# Mutating a nanobody against a NifB/NifX family protein

The target is a NifB/NifX family molybdenum-iron cluster-binding protein from Sporomusaceae, or possibly one domain of it. The site lies along its helical C-terminal region and the neighbouring strands.

Target sequence: MARKVAIASSDGVFINQHFGRAQQFQIYALDAQLQKFVLEEVRQTQGICSQQQHQPSLLSEKVAALSDCQMVLASRIGPGAADALLERGIEPYVVADFIEDALEKIAVFWQRQRRFFS

Starting nanobody: QVQLQESGGGLVQAGGSLRLSCAASGSIPSNSMVGWYRQAPGKQREFVAISYGTKTNYAGSVKGRFTISRDNAKNTVYLQMNSLEPEDTAVYYCNVDGILSDYWGQGTQVTVSA

All structures and binding effects described here come from computational prediction, not from laboratory measurement. Residues are numbered sequentially along each chain, without an antibody numbering scheme.

At the start, the binder's CDR3 loop rests Ile99 and Leu100 on a patch formed by target Met71, Tyr93, Val95, Ala102, Ile106 and Phe109. Binder Asp97 and Asp102 form salt bridges with target Arg112, while CDR2 covers target Phe116 and Phe117. Each round mutates the baseline, meaning the best binder design so far.

## Round 1: I50R + D97E

Q: What follows from arginine in CDR2 and a longer acid in CDR3?

A: The modelled interaction gets much weaker, so the baseline stays. Binder Ile50 lay against target Arg112, Phe116 and Phe117. Arg50 keeps the rings but brings positive charge close to Arg112, while binder Glu97 preserves the salt bridge. Repulsion is a likely cause, though neither mutation is tested alone.

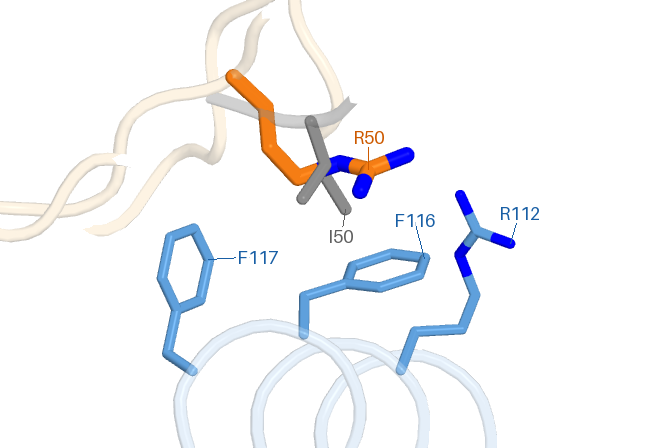
I50R beside target Arg112, Phe116 and Phe117, with the old side chain gray, the new one orange and target residues blue. In every panel, a dashed line is a polar contact in that particular model; only those that persist from model to model count as bonds in the text.

## Round 2: I99L + L100W

Q: How do leucine and tryptophan fare side by side in CDR3?

A: The calculation disfavors them, and they are dropped. Both positions keep their partners, with Leu99 adding target Ile106 and Trp100 adding target Lys105. However, binder Ile50 loses target Arg112, and binder Tyr52 and Asp97 lose target Phe109. The extra bulk may shift how the nanobody sits.

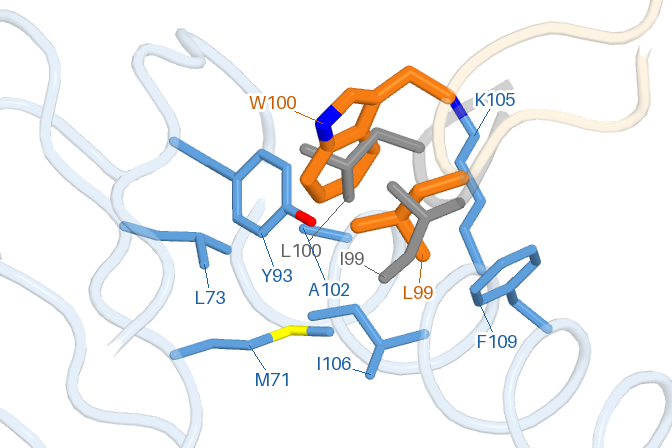
I99L + L100W among target Tyr93, Lys105, Ile106 and Phe109.

## Round 3: D97N + I99P

Q: What happens when CDR3 takes a neutral amide and a proline?

A: This is a better predicted binder and becomes the baseline. Asn97 replaces the salt bridge to target Arg112 with a hydrogen bond, and Pro99 retains isoleucine's contacts with target Met71, Tyr93 and Phe109. Binder Asn31 also gains a hydrogen bond to target Glu91. Proline may steady the loop, or the amide may be easier to bury than the acid.

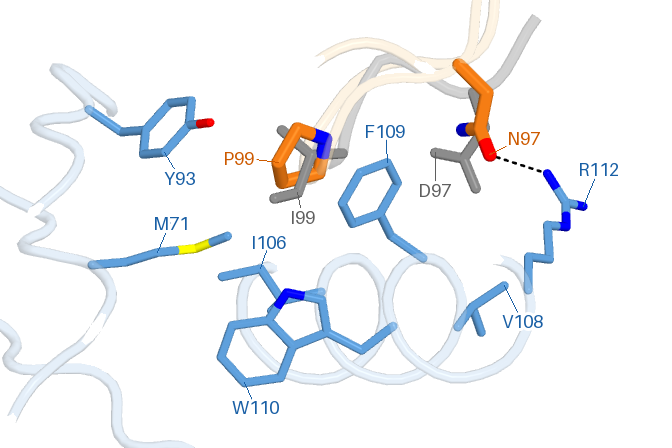
D97N + I99P with target Met71, Tyr93, Phe109 and Arg112.

## Round 4: N31Y + N97W

Q: What if aromatic rings replace asparagines in CDR1 and CDR3?

A: The pair is strongly disfavored by the calculation and discarded. Tyr31 touches target Glu91 and Tyr93 without asparagine's hydrogen bonds. Trp97 trades the hydrogen bond to target Arg112 for packing against Val108, Phe109 and Arg112. Either lost polar bonds or an oversized ring could be responsible.

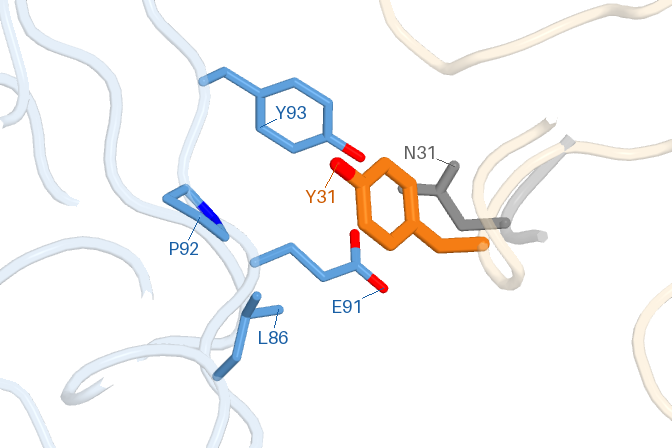
N31Y near target Glu91 and Tyr93.

## Round 5: I50L + G98D

Q: How does the design respond to leucine in CDR2 and aspartate in CDR3?

A: Predicted binding is about the same, and the baseline stands. Leu50 covers target Phe116 and Phe117 as isoleucine did. Asp98, like glycine, only grazes target Phe109, so its charge seems to matter little.

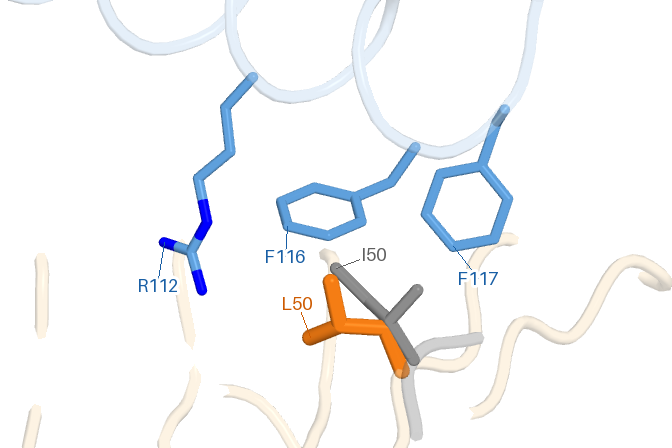
I50L facing target Arg112, Phe116 and Phe117.

## Round 6: S51Q + K55R

Q: What do glutamine and arginine do in CDR2?

A: They leave the modelled interaction essentially unchanged and are not kept. Binder position 51 remains at the fringe of target Phe117. Arg55 lies against that residue as lysine did and adds a hydrogen bond to its backbone, with no evident benefit.

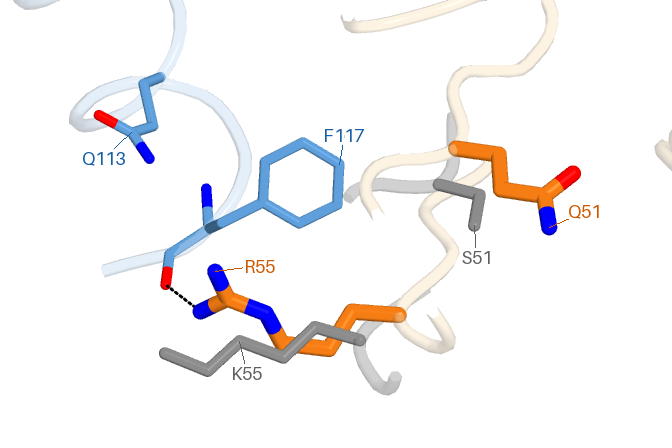
S51Q + K55R near target Gln113 and Phe117.

## Round 7: G98A + P99I

Q: What comes of restoring isoleucine in CDR3, with alanine beside it?

A: A poorer predicted binder results, so Gly98 and Pro99 stay. Ala98 has no stable target contact, and Ile99 meets the same residues as proline. Binder Asn97 gains contact with target Phe109 but loses its hydrogen bond to target Arg112, suggesting a change in loop shape that either mutation could cause.

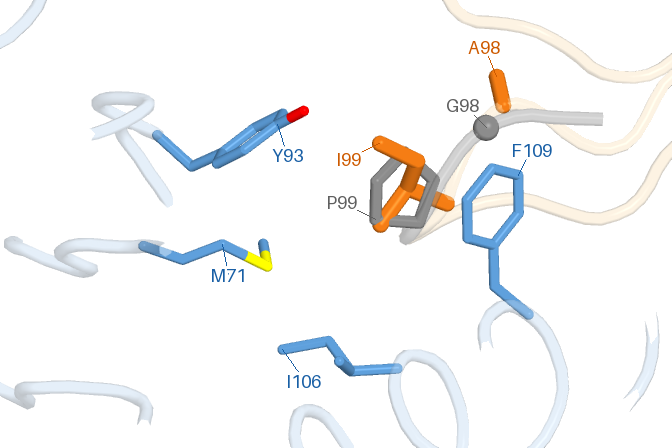
G98A + P99I with target Met71, Tyr93, Ile106 and Phe109.

## Round 8: Y52F + T56V

Q: Does removing these hydroxyl groups from CDR2 matter?

A: The calculation is largely indifferent, and the baseline is retained. Phe52 gives up tyrosine's hydrogen bond to target Gln113 but still rests on Gln113 and Phe117. Binder Val56, like threonine, hardly reaches the target. The hydrogen bond appears dispensable.

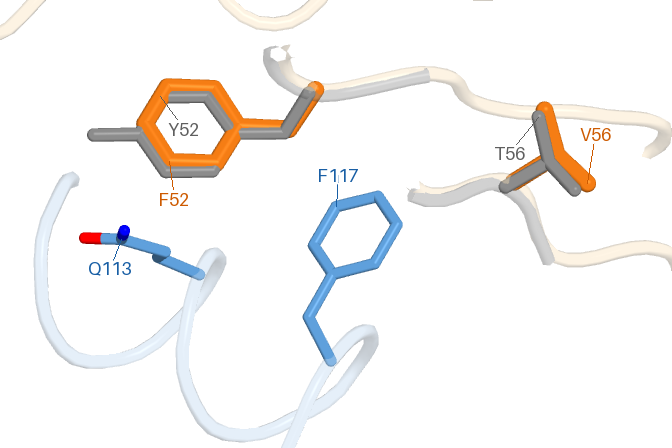
Y52F + T56V beside target Gln113 and Phe117.

## Round 9: N31Y + T56Y

Q: How do new tyrosines in CDR1 and CDR2 fare?

A: Predicted binding holds about level, and neither is adopted. Tyr31 again exchanges hydrogen bonds for packing at target Glu91 and Tyr93, while binder position 56 stays peripheral. Since N31Y is tolerated here, Trp97 becomes the likelier cause of the loss in round 4.

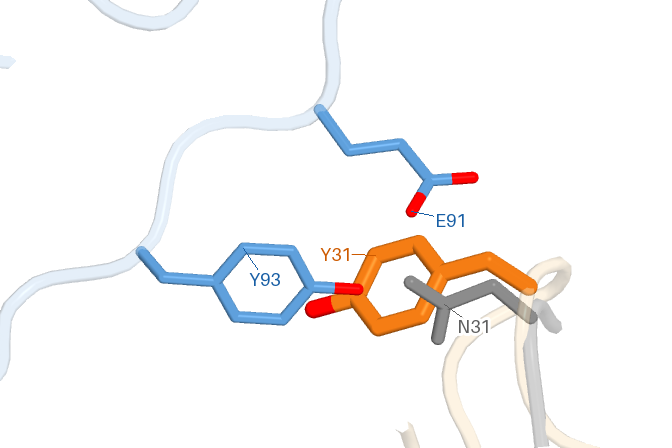
N31Y alongside target Glu91 and Tyr93.

## Round 10: N97L + P99V

Q: What is the effect of branched aliphatic side chains at these CDR3 positions?

A: The modelled interaction gets stronger, making this the new baseline. Leu97 gives up the hydrogen bond to target Arg112 and nestles against Val108, Phe109 and Arg112, while Val99 keeps proline's partners. Binder Ile50, Tyr52 and Asn57 gain packing, although Asn31 and Tyr52 lose hydrogen bonds. Tryptophan reached the same target residues from position 97, so leucine's size may count as much as its hydrophobicity. Valine could also contribute.

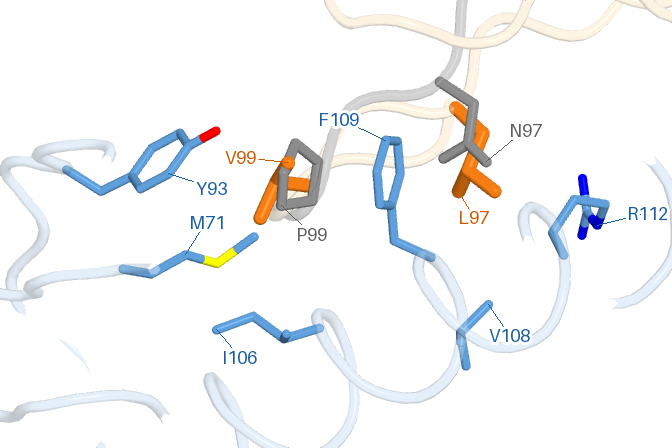
N97L + P99V among target Met71, Tyr93, Val108, Phe109 and Arg112.

## Round 11: Y52F + K55H

Q: What changes with phenylalanine and histidine in CDR2?

A: Very little changes in predicted binding, and the baseline stays. Phe52 reproduces tyrosine's contacts with target Phe109, Gln113 and Phe117, and His55 takes lysine's place against Phe117.

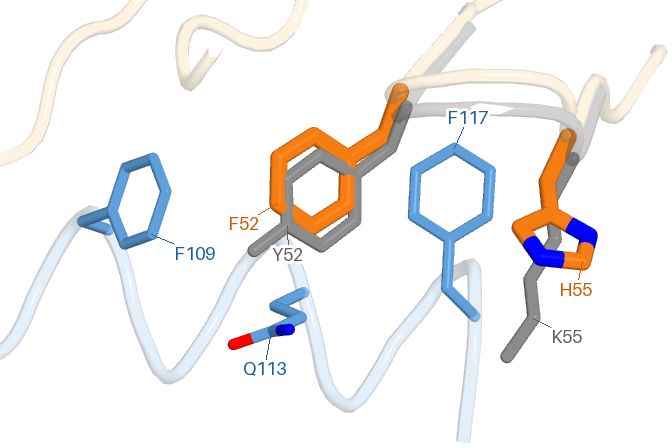
Y52F + K55H with target Phe109, Gln113 and Phe117.

## Round 12: I50K + V99M

Q: How does lysine in CDR2 combine with methionine in CDR3?

A: They make a far poorer predicted binder and are rejected. Lys50 keeps target Phe116 and Phe117 but loses Arg112. Met99 reaches beyond valine's partners to target Ile106 and Trp110, while binder Leu97 loses target Val108 and binder Asn95 loses a hydrogen bond to Arg112. Positive charge at position 50 is again suspect, though methionine's length may also interfere.

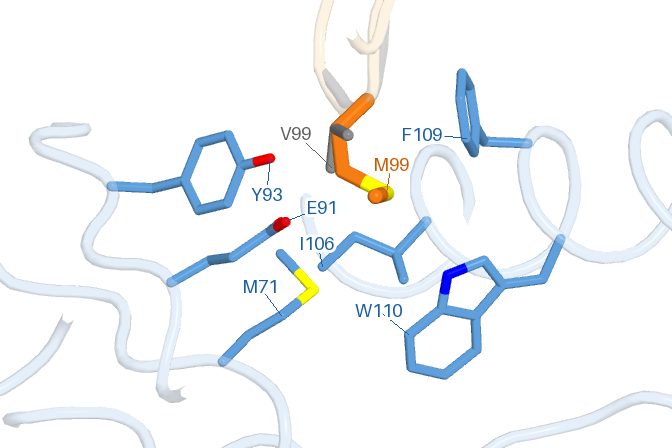
V99M among target Met71, Tyr93, Ile106, Phe109 and Trp110.

## Round 13: M33E + I50L

Q: What happens with an acid in CDR1 and leucine in CDR2?

A: The modelled interaction weakens, so neither is carried forward. Binder Met33 lay against target Phe109, Arg112, Gln113 and Phe117. Glu33 keeps most of that, adding a salt bridge to Arg112 and a hydrogen bond to the Gln113 backbone. Leu50 keeps isoleucine's partners and was tolerated earlier. The contacts do not explain the loss, but burying a charge may cost more than these bonds repay.

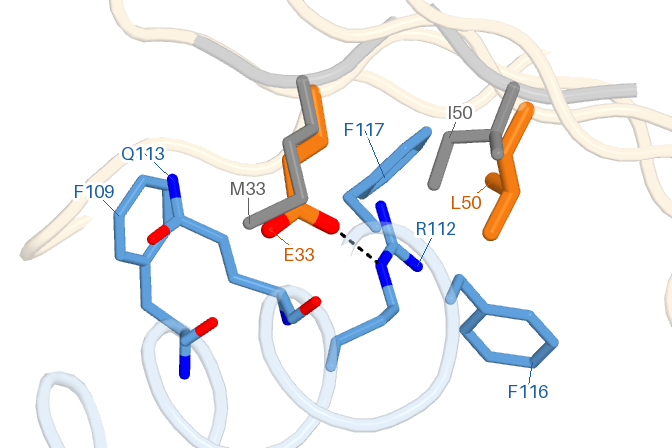
M33E + I50L near target Phe109, Arg112, Gln113 and Phe117.

## Round 14: Y52H + L100I

Q: How do histidine in CDR2 and isoleucine in CDR3 fare?

A: They are disfavored by the calculation and set aside. His52 retains only target Phe117. Ile100 holds target Val95 but loses Tyr93, Ala102 and Ile106, perhaps because branching nearer the backbone fits this patch less well.

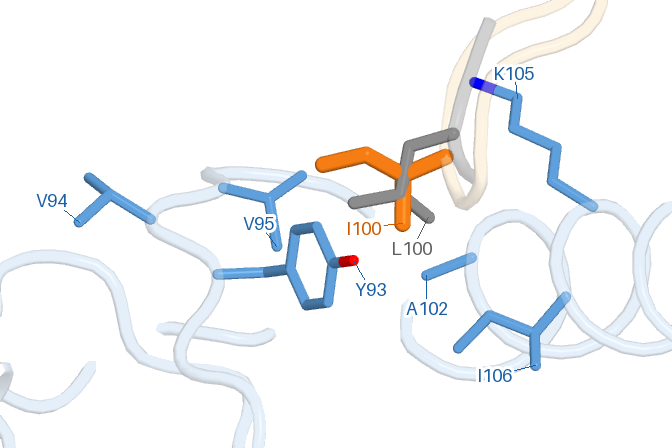
L100I beside target Tyr93, Val95, Ala102 and Ile106.

## Round 15: M33Q + Y52H

Q: What if the same histidine is paired with glutamine in CDR1?

A: Predicted binding roughly matches the baseline, which remains. Gln33 loses methionine's contact with target Phe117 but keeps the others and hydrogen-bonds to Arg112 and the Phe109 backbone. His52 now retains all of tyrosine's partners, which points toward Ile100 as the problem in round 14, unless glutamine compensates here.

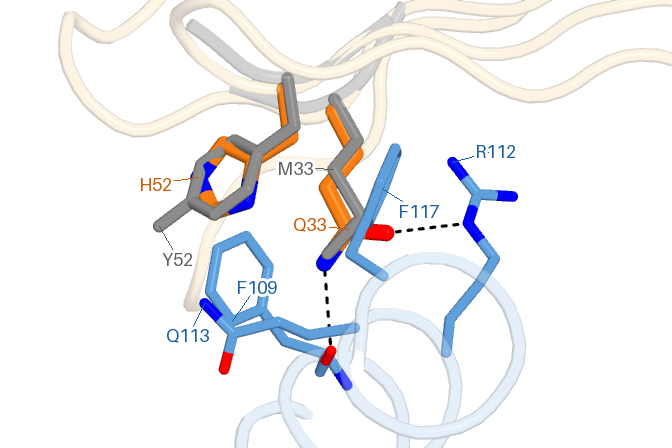
M33Q + Y52H with target Phe109, Arg112, Gln113 and Phe117.

## Round 16: M33W + Y52N

Q: What follows from tryptophan in CDR1 and asparagine in CDR2?

A: The modelled interaction becomes far weaker, and the pair is dropped. Trp33 meets the same residues as methionine, but Asn52 loses tyrosine's hold on target Phe109, Gln113 and Phe117. The missing ring is a plausible cause, as is crowding by tryptophan.

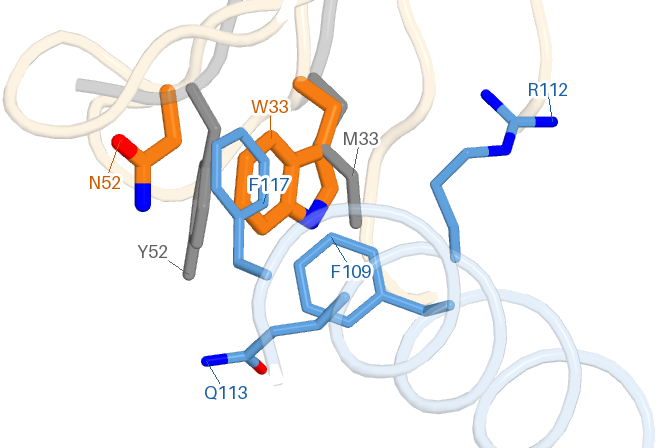
M33W + Y52N near target Phe109, Arg112, Gln113 and Phe117.

## The final design: D97L + I99V

The best design comes from round 10, building on round 3. It is a far better predicted binder than the start, with a confidently modelled interface.

Final sequence: QVQLQESGGGLVQAGGSLRLSCAASGSIPSNSMVGWYRQAPGKQREFVAISYGTKTNYAGSVKGRFTISRDNAKNTVYLQMNSLEPEDTAVYYCNVLGVLSDYWGQGTQVTVSA

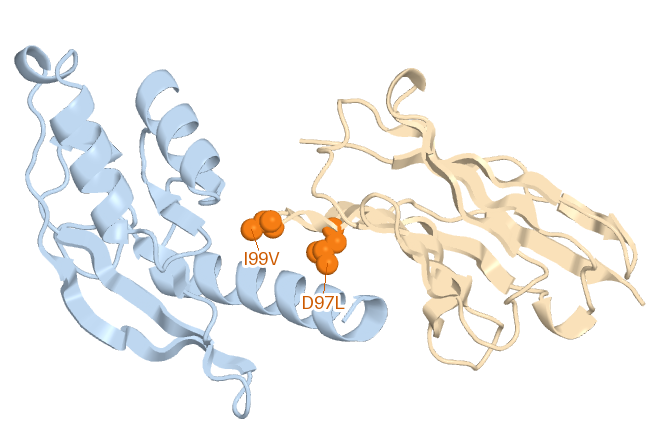
The final complex, with the target pale blue, the binder pale orange and the side chains changed by D97L + I99V as orange spheres.

## What this target wants

The predictions favor medium-sized hydrophobic side chains in CDR3. Binder Leu97 fits against target Val108, Phe109 and Arg112, a compact Val99 against target Met71, Tyr93 and Phe109, and Leu100 against target Tyr93, Val95, Ala102 and Ile106. Target Arg112 seems not to need an acid at binder position 97, and in the final model it hydrogen-bonds to binder Tyr37 and Asn95.

Toward the target's C terminus, the predictions favor an uncharged, flexible methionine or glutamine at binder position 33, isoleucine or leucine at 50, and an aromatic ring at 52. Binder positions 31, 51, 55 and 56 appear more tolerant.

Because the mutations came in pairs, the things to avoid are inferences: positive charge at binder position 50, an acid at 33, tryptophan at 33, 97 or 100, a long side chain at 99, isoleucine at 100, and loss of the ring at 52. On this surface, added contacts alone do not ensure stronger predicted binding.